Scientist: An aspartate in one of the target's loops faces a pair of antibody arginines. The target is a Transducin/WD40 repeat-like protein from flowering plants, possibly just one domain: MTDSSMVIDFGELPFDVDFHPTSPLVAAGIITGDLLLCPYATDSQPQRVLEVHAHDESCRTLRFINDGHAIVTGSPDCSILSTDVETRSAIARLENAHG

The starting antibody Fv, numbered sequentially along each chain, is: VH: QVQLQQSGADLVRPGASVKLSCTASGFWFNNDRIHWVKQRPEQGLEWIGRIEEFDSGTKYAPKFQDKATLTADTSSNTAYLQLSSLTSEDTAVYYCGRIHLSGSWGQGTTLTVSS VL: DIVMTQSQKLMSTSVGDRVSITCKASQIIDKLIAWYQQKPGQSPKPLIYLVSKRYTGVPDRFTGSGSGTDFTLTINNVQSDDLADYFCLQHKKKPPTFGAGTKLELK

Computed backbone of the complex, before any changes:
């Protein structure tokens, strides 16, 4: 077995993590309400953290959907957000009226 | 980087309404929010509310719920703060800003309410 | 609402000194605190977020620390350009709330 492992540093402890199904990309939700998207490579380049300001409160859950074209996030702010992974732009926000 | 340009100083009479603007230059990232803050010398900084540009979703501090209305125009990358039924207590500097890793604030708009 | 208390309203210092500005939250805010610098006639400038992380372009003589309810902004080797008002902000609970500020001036 090789010992070549990679450590991905989000800068904060994540509440949830998911790996993109086909690309070298990992997502993390953190206490600020941000969704962090971290491309990873095994060369000597530092990882770059790409930030999506998904929620007013902590970003607690997340999952890549639609073969990794979108990512869905959930928060105690009582909303669910879907985000286009390529553009990092919001697609839709669902407010939970029956909280 | 996003830069925020606010509308110029305004002098208005009590009882009137005013609409202050905050225009983002460059790309307005679709998940970002524009926050509004009121500053008076003896009262400090007070959060008014914020608006999310892509769906115009708003949240307000309870103190400002009947005073302030936040709107946005996606075609012009502009957020607006409307203040109604103006009194001398509304005399302040008003800032728009972003709260996140790359945060930036506009230069502020001085509003004077004078009889 | 969460009250953010900056007990020192005014602090006098000299160039080269080390200054600590404190902020106490009325309830636990985890790490959801930021610090801002404001000079007369200017908008607030972000300095520190998540307790201790510096915004891009902020000199490393500005450091943040603390946990729970007690937080500190430390300015090492104070420069004349550091003379300003300093505010803390909590953003754990809506509405976000600011401290009343601490003014830093030269002796």
């Amino acid at each position: 077995m090789t010992d070549s492992s990679m450590v991905i540093d989000f800068g904060e402890l994540p509440f949830d993590v998911d790996f993109h199904p086909t690309s070298p990309l990992v997502a993390a939700g953190i206490i600020t309400g941000d969704l962090l998207l971290c491309p990873y490579a095994t060369d000597s380049q530092p990882q770059r953290v790409l930030e999506v300001h998904a929620h007013d409160e902590s970003c607690r859950t997340l999952r890549f959907i639609n073969d990794g074209h979108a990512i869905v996030t959930g928060s105690p702010d009582c909303s669910i957000l879907s985000t286009d992974v390529e553009t990092r732009s919001a697609i839709a926000r669902l407010e939970n009226a029956h909280g | 980087q996003v830069q925020l340009q606010q509308s110029g100083a305004d002098l208005v009479r009590p009882g009137a309404s005013v609409k202050l603007s905050c225009t983002a230059s460059g790309f307005w990232f679709n998940n970002d929010r524009i926050h509004w803050v009121k500053q008076r010398p003896e009262q400090g900084l007070e959060w008014i509310g914020r608006i999310e540009e892509f769906d115009s979703g708003t949240k307000y501090a309870p103190k400002f719920q009947d005073k302030a209305t936040l709107t946005a125009d996606t075609s012009s990358n502009t957020a607006y703060l409307q203040l109604s039924s103006l009194t001398s207590e509304d005399t302040a500097v008003y800032y728009c800003g972003r709260i996140h890793l790359s945060g930036s604030w506009g230069q502020g708009t001085t509003l004077t309410v004078s009889s | 609402d969460i009250v953010m208390t900056q007990s020192q309203k005014l602090m006098s210092t000299s160039v080269g000194d080390r200054v600590s500005i404190t902020c106490k939250a009325s309830q636990i805010i985890d790490k959801l605190i930021a610090w801002y610098q404001q000079k007369p006639g200017q908008s607030p400038k972000p300095l520190i977020y998540l307790v201790s992380k510096r915004y891009t372009g902020v000199p490393d003589r500005f450091t943040g620390s603390g946990s729970g309810t007690d937080f500190t902004l430390t300015i090492n080797n104070v420069q004349s350009d550091d003379l300003a008002d300093y505010f803390c902000l909590q953003h754990k609970k809506k509405p976000p709330t600011f401290g009343a500020g601490t003014k830093l001036e030269l002796k």

Colleague: That is target Asp56, paired with heavy-chain Arg33 and Arg50. All structures and binding effects here are computed, not measured. Each mutant is compared with the parent sequence, and only an improvement replaces it.

Scientist: Heavy-chain Asp32 grazes target His53, and light-chain Lys31 pairs with target Glu12. Is the mutant with Asp32 to Phe and Lys31 to Arg a stronger or weaker binder?

Colleague: Weaker, by prediction. Arg31 keeps the salt bridge, but Phe32 finds no steady contact, and heavy-chain Arg33 loses its hydrogen bond to target His53's backbone. The bulky ring may disturb its loop.

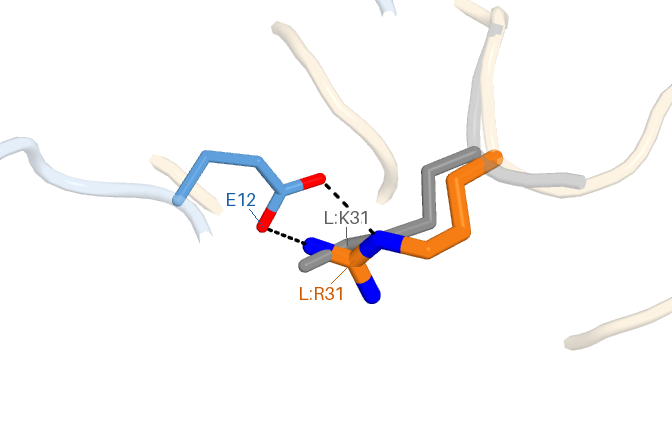
Light-chain Lys31 to Arg near target Glu12, with the old side chain gray, the new orange and the target blue. Here and below, any dashes link polar atoms that lie close in one sampled model; only those that persist from model to model count as bonds in the text.

Scientist: At those same positions, tell me whether heavy-chain Asp32 to Leu with light-chain Lys31 to Thr affects binding.

Colleague: It seems to: predicted binding weakens sharply, and no reliable pose emerges. Threonine cannot form the salt bridge and leucine replaces a polar residue, so either could be responsible.

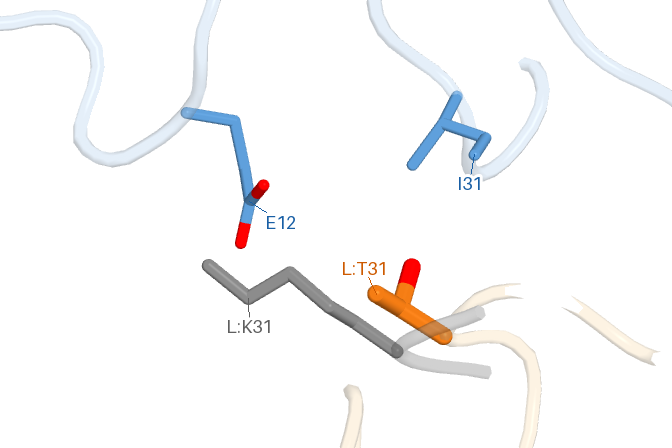
Light-chain Lys31 to Thr, with target Glu12 and Ile31.

Scientist: Heavy-chain Phe54 rests on target Leu81, Ala90 and Ala92. Light-chain Lys53 bonds to target Glu12 and the Gly11 backbone. Suppose we introduce Phe54 to His and Lys53 to Val?

Colleague: Binding would probably weaken greatly. The complex cannot be placed with confidence, perhaps because hydrophobic packing and a charge pair suffer together.

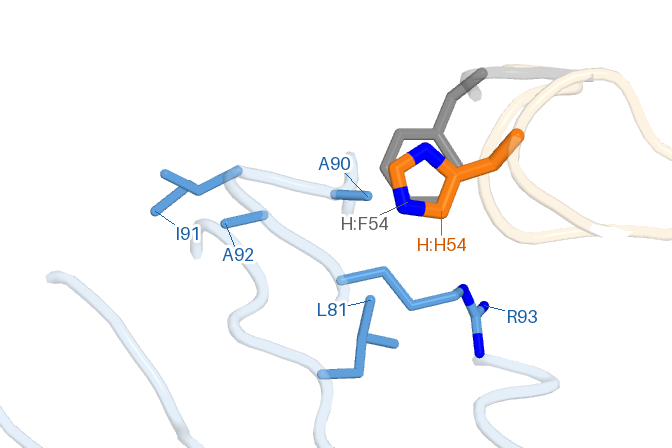
Heavy-chain Phe54 to His, with target Leu81 and Ala90 through Arg93.

Scientist: Heavy-chain Glu52 pairs with target Arg93, and heavy-chain His100 bonds to target His53. Good or bad for binding: Glu52 to Phe, His100 to Lys, and light-chain Lys31 to Arg, opposite target Glu12?

Colleague: Good, in the prediction, and this becomes the parent sequence. Phe52 lies against target Leu81 and Arg93, while heavy-chain Asp55 takes over the salt bridge. Lys100 hydrogen-bonds to the target backbone at Thr32, His55 and Asp56, and Arg31 retains Glu12. Aromatic rings suit arginine's flat face, and lysine suits backbone carbonyls, but no single swap can claim the gain.

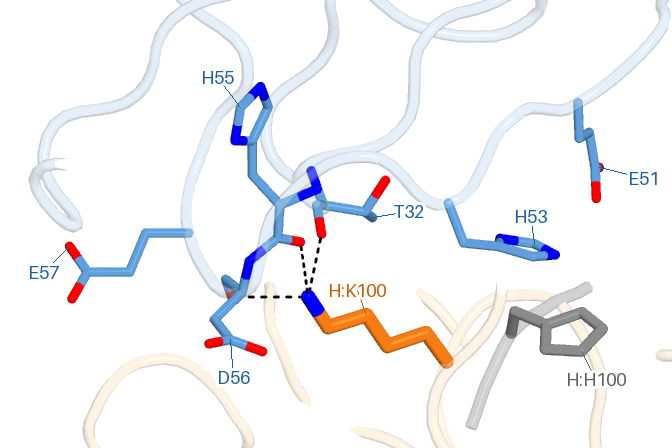
Heavy-chain His100 to Lys, with target Thr32, His53, His55 and Asp56.

Scientist: Heavy-chain Phe52 and Phe54 now cover target Leu81 and Ala90 through Arg93. Do Phe52 to Met and Phe54 to Met make a stronger or weaker binder?

Colleague: A weaker one, as modelled. Met52 only brushes target His53, and Met54 has no lasting contact. This surface apparently prefers flat rings to flexible hydrophobic chains.

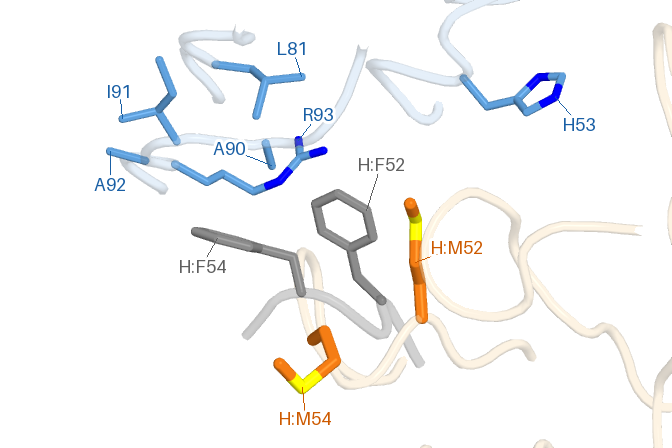
Heavy-chain Phe52 to Met and Phe54 to Met, with target Leu81 and Ala90 through Arg93.

Scientist: Heavy-chain Arg33 and light-chain Lys94 both pair with target Asp56, and Arg33 also bonds to the target backbone at His53 and Ala54. Tell me whether Arg33 to Tyr with Lys94 to Asp matters.

Colleague: It seems to: computed binding falls steeply. Tyr33 hydrogen-bonds to target Asp56 and Arg93, but the backbone bonds vanish and Asp94 holds nothing. Heavy-chain Lys59 picks up Asp56, which probably cannot make up for two lost positive charges and an added negative one.

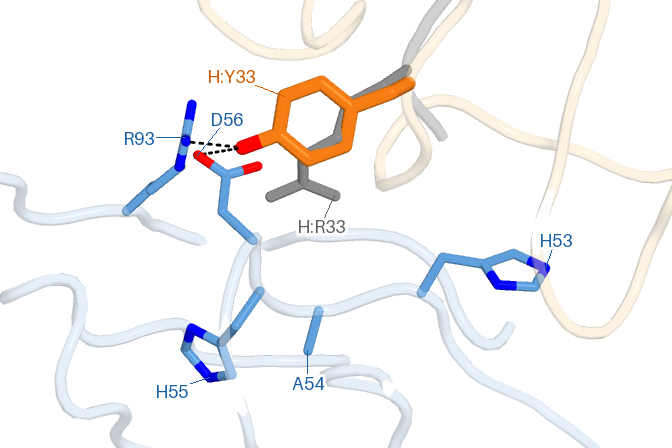
Heavy-chain Arg33 to Tyr, with target His53 through Asp56 and Arg93.

Scientist: Heavy-chain Trp28 skims target Arg88, heavy-chain Ser56 has no steady partner, and heavy-chain Lys100 holds the target backbone. Suppose we make Trp28 to Asn, Ser56 to Gly and Lys100 to His?

Colleague: Probably little change at all, so the parent sequence stays. Asn28 bonds to target Ser89, His100 returns to target His53, and Gly56 makes no contact. New hydrogen bonds may offset those lost.

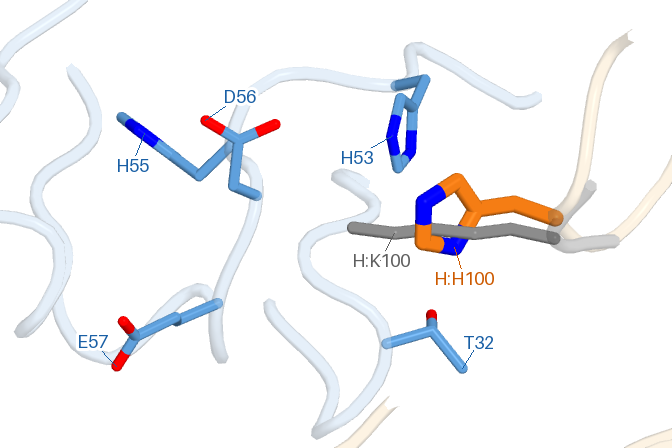
Heavy-chain Lys100 to His, with target Thr32, His53, His55 and Asp56.

Scientist: Good or bad: heavy-chain Trp28 to Asn again, with heavy-chain Lys100 to Gly at that backbone contact?

Colleague: Bad, by prediction. Asn28 just grazes target Arg88 and Ser89, and Gly100 makes no steady contact. Since the previous mutant tolerates Asn28, the missing side chain at 100 is the likelier cause.

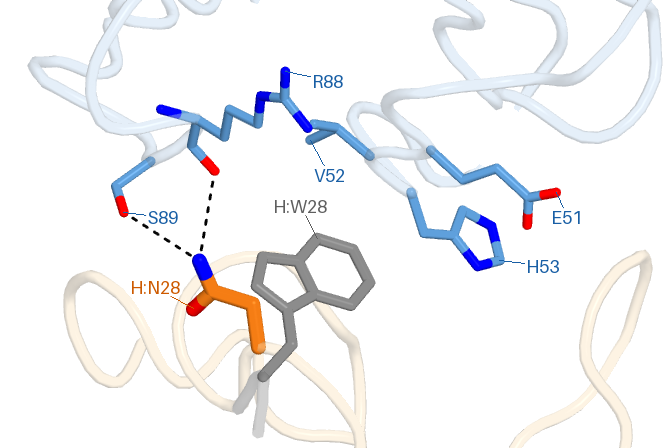
Heavy-chain Trp28 to Asn, with target Arg88 and Ser89.

Scientist: In the parent sequence, heavy-chain Asp32 sits against target His53. Is Asp32 to Asn, with the backbone-bonding heavy-chain Lys100 to His, stronger or weaker?

Colleague: Neither; it is predicted about on par. Asn32 lets go of target His53, while His100 bonds to it. Position 32 apparently need not be charged.

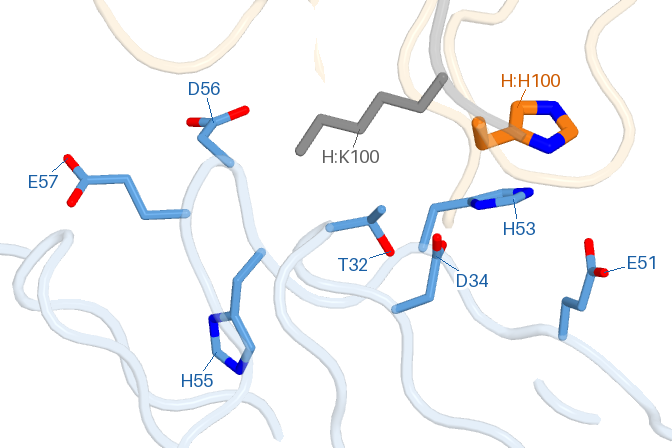
Heavy-chain Lys100 to His, with target Thr32, Asp34, His53 and Asp56.

Scientist: Heavy-chain Asp55 pairs with target Arg93, heavy-chain Arg98 brushes target His53, and heavy-chain Leu101 leans on target Asp34 and Glu51. Tell me whether Asp55 to Ala, Arg98 to Pro and Leu101 to Gly affect binding.

Colleague: They seem to: modelled binding weakens greatly. Ala55 touches Arg93 without the charge pairing, Pro98 has no partner, and Gly101 hardly reaches His53. Proline and glycine may also reshape the third heavy-chain loop.

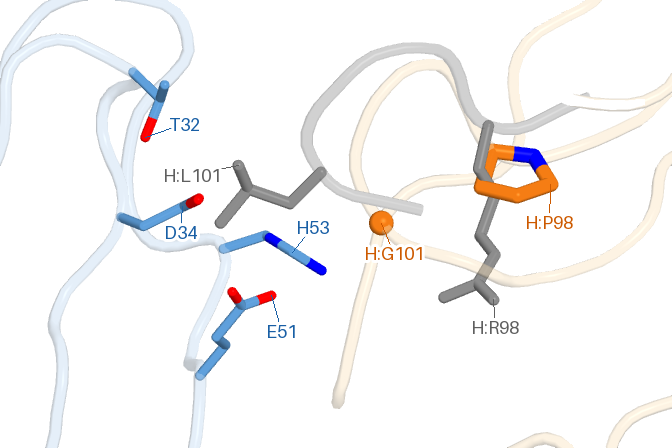
Heavy-chain Arg98 to Pro and Leu101 to Gly, with target Asp34, Glu51 and His53.

Scientist: Heavy-chain Asn30 skims target Ser89, heavy-chain Asp32 meets target His53, and light-chain Arg31 pairs with target Glu12. Suppose we introduce Asn30 to His, Asp32 to Leu and Arg31 to Phe?

Colleague: Binding would probably be much weaker, with no trustworthy pose. As in the earlier Leu32 mutant, light-chain 31 also loses its charge, so the two effects remain entangled.

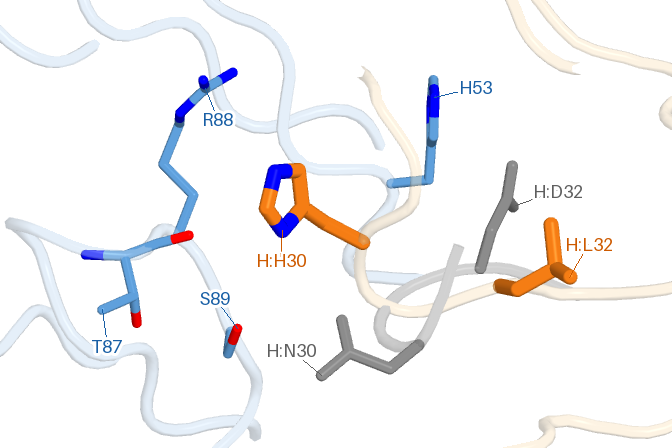
Heavy-chain Asn30 to His and Asp32 to Leu, laid onto the parent sequence's pose, with target His53 and Thr87 through Ser89.

Scientist: Light-chain Leu50 rests on target Glu12 and Thr32. Good or bad: Leu50 to Glu, with heavy-chain Asp32 to Phe beside target His53?

Colleague: Very bad, by prediction, and the pose is uncertain. Glu50 would plausibly repel Glu12, and Phe32 already appears in a weaker mutant.

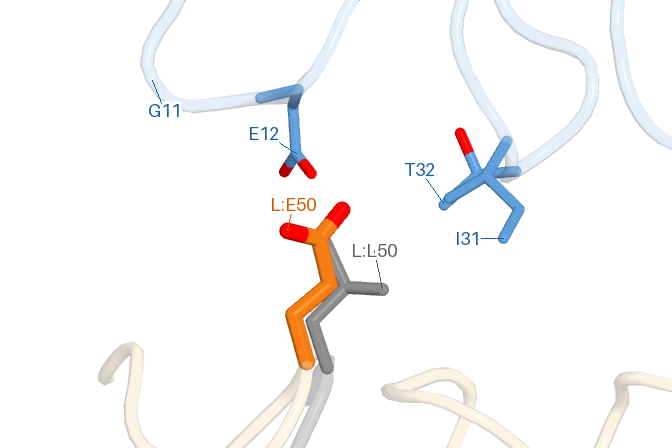
Light-chain Leu50 to Glu, with target Gly11, Glu12, Ile31 and Thr32.

Scientist: Heavy-chain Glu53 has no steady contact, and light-chain Lys94 pairs with target Asp56. Is Glu53 to Pro with Lys94 to Tyr stronger or weaker?

Colleague: Stronger, as computed, making this the parent sequence. Tyr94 both hydrogen-bonds to Asp56 and lies against it, so a charge seems unnecessary there. Pro53 stays off the target but might stiffen its loop. Either swap could contribute.

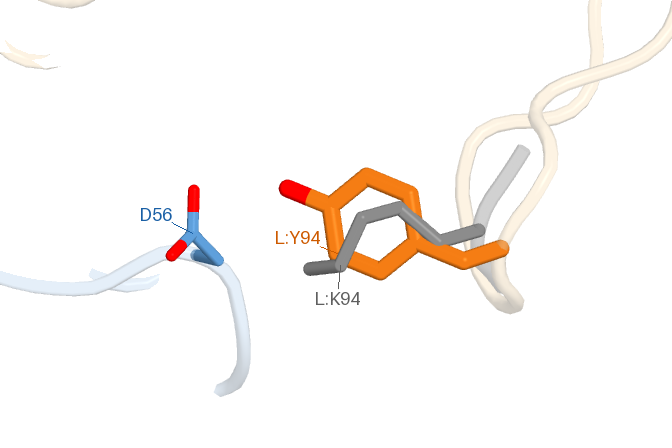
Light-chain Lys94 to Tyr, with target Asp56.

Scientist: Target Thr32 touches heavy-chain Lys100 and light-chain Leu32 and Leu50; the leucines also meet target Ile31 and Glu12, respectively. Tell me whether Lys100 to Ala, Leu32 to Thr and Leu50 to Ile affect binding.

Colleague: They seem to: predicted binding weakens. Ile50 keeps both contacts, but light-chain Thr32 keeps only target Ile31, and Ala100 loses the backbone bonds. Light-chain Lys53 also loses its salt bridge. The missing polar contacts probably matter.

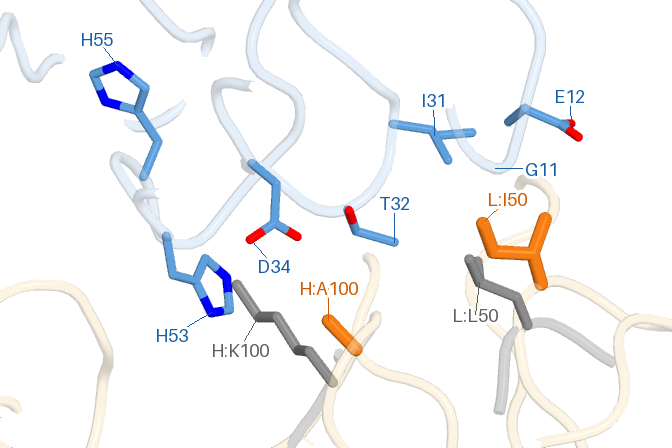
Heavy-chain Lys100 to Ala and light-chain Leu50 to Ile, with target Glu12, Thr32 and His55.

Scientist: Light-chain His91 and Pro96 have no steady hold on the target. Suppose we make His91 to Glu and Pro96 to Leu?

Colleague: Binding would likely improve, and both swaps are kept. Neither new residue makes a steady target contact, and heavy-chain Lys100 loses its bond to target His55, so contacts don't explain the gain.

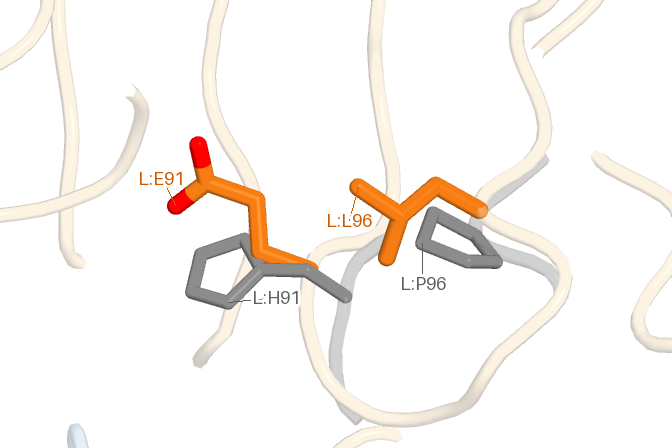
Light-chain His91 to Glu and Pro96 to Leu, with no target residue close enough to draw.

Scientist: Which design is best overall?

Colleague: That one, predicted to bind far better than the start, with a confidently modelled interface. It carries heavy-chain Phe52, Pro53 and Lys100, and light-chain Arg31, Glu91, Tyr94 and Leu96: VH: QVQLQQSGADLVRPGASVKLSCTASGFWFNNDRIHWVKQRPEQGLEWIGRIFPFDSGTKYAPKFQDKATLTADTSSNTAYLQLSSLTSEDTAVYYCGRIKLSGSWGQGTTLTVSS VL: DIVMTQSQKLMSTSVGDRVSITCKASQIIDRLIAWYQQKPGQSPKPLIYLVSKRYTGVPDRFTGSGSGTDFTLTINNVQSDDLADYFCLQEKKYPLTFGAGTKLELK

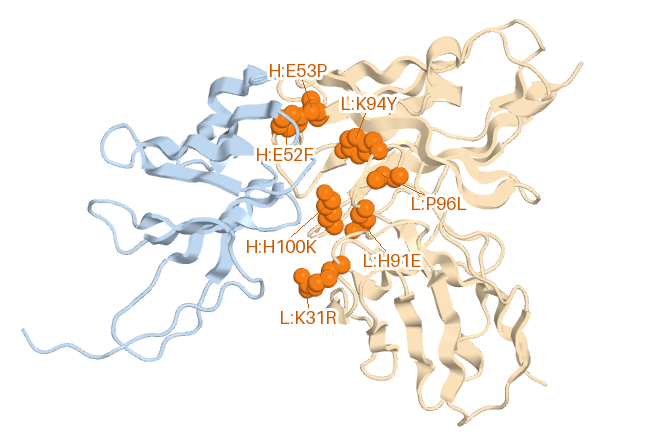
The final complex, target pale blue and binder pale orange, with changed side chains as orange spheres.

Scientist: So what does this target want?

Colleague: The predictions favor heavy-chain Arg33 and Arg50 plus light-chain Tyr94 around target Asp56. Along target Ala90 through Arg93, they favor aromatic rings at heavy-chain 52 and 54, with Asp55 supplying a negative charge. Heavy-chain 100 seems to need a hydrogen-bonding side chain, lysine or histidine, beside Leu101. Target Glu12 suits positive residues at light-chain 31 and 53, and target Ile31 and Thr32 suit the leucines at light-chain 32 and 50.

They disfavor bulky hydrophobic residues at heavy-chain 32, acids facing target Glu12 or Asp56, and glycine or alanine at heavy-chain 100. Because every mutant combines swaps, these preferences remain inferences.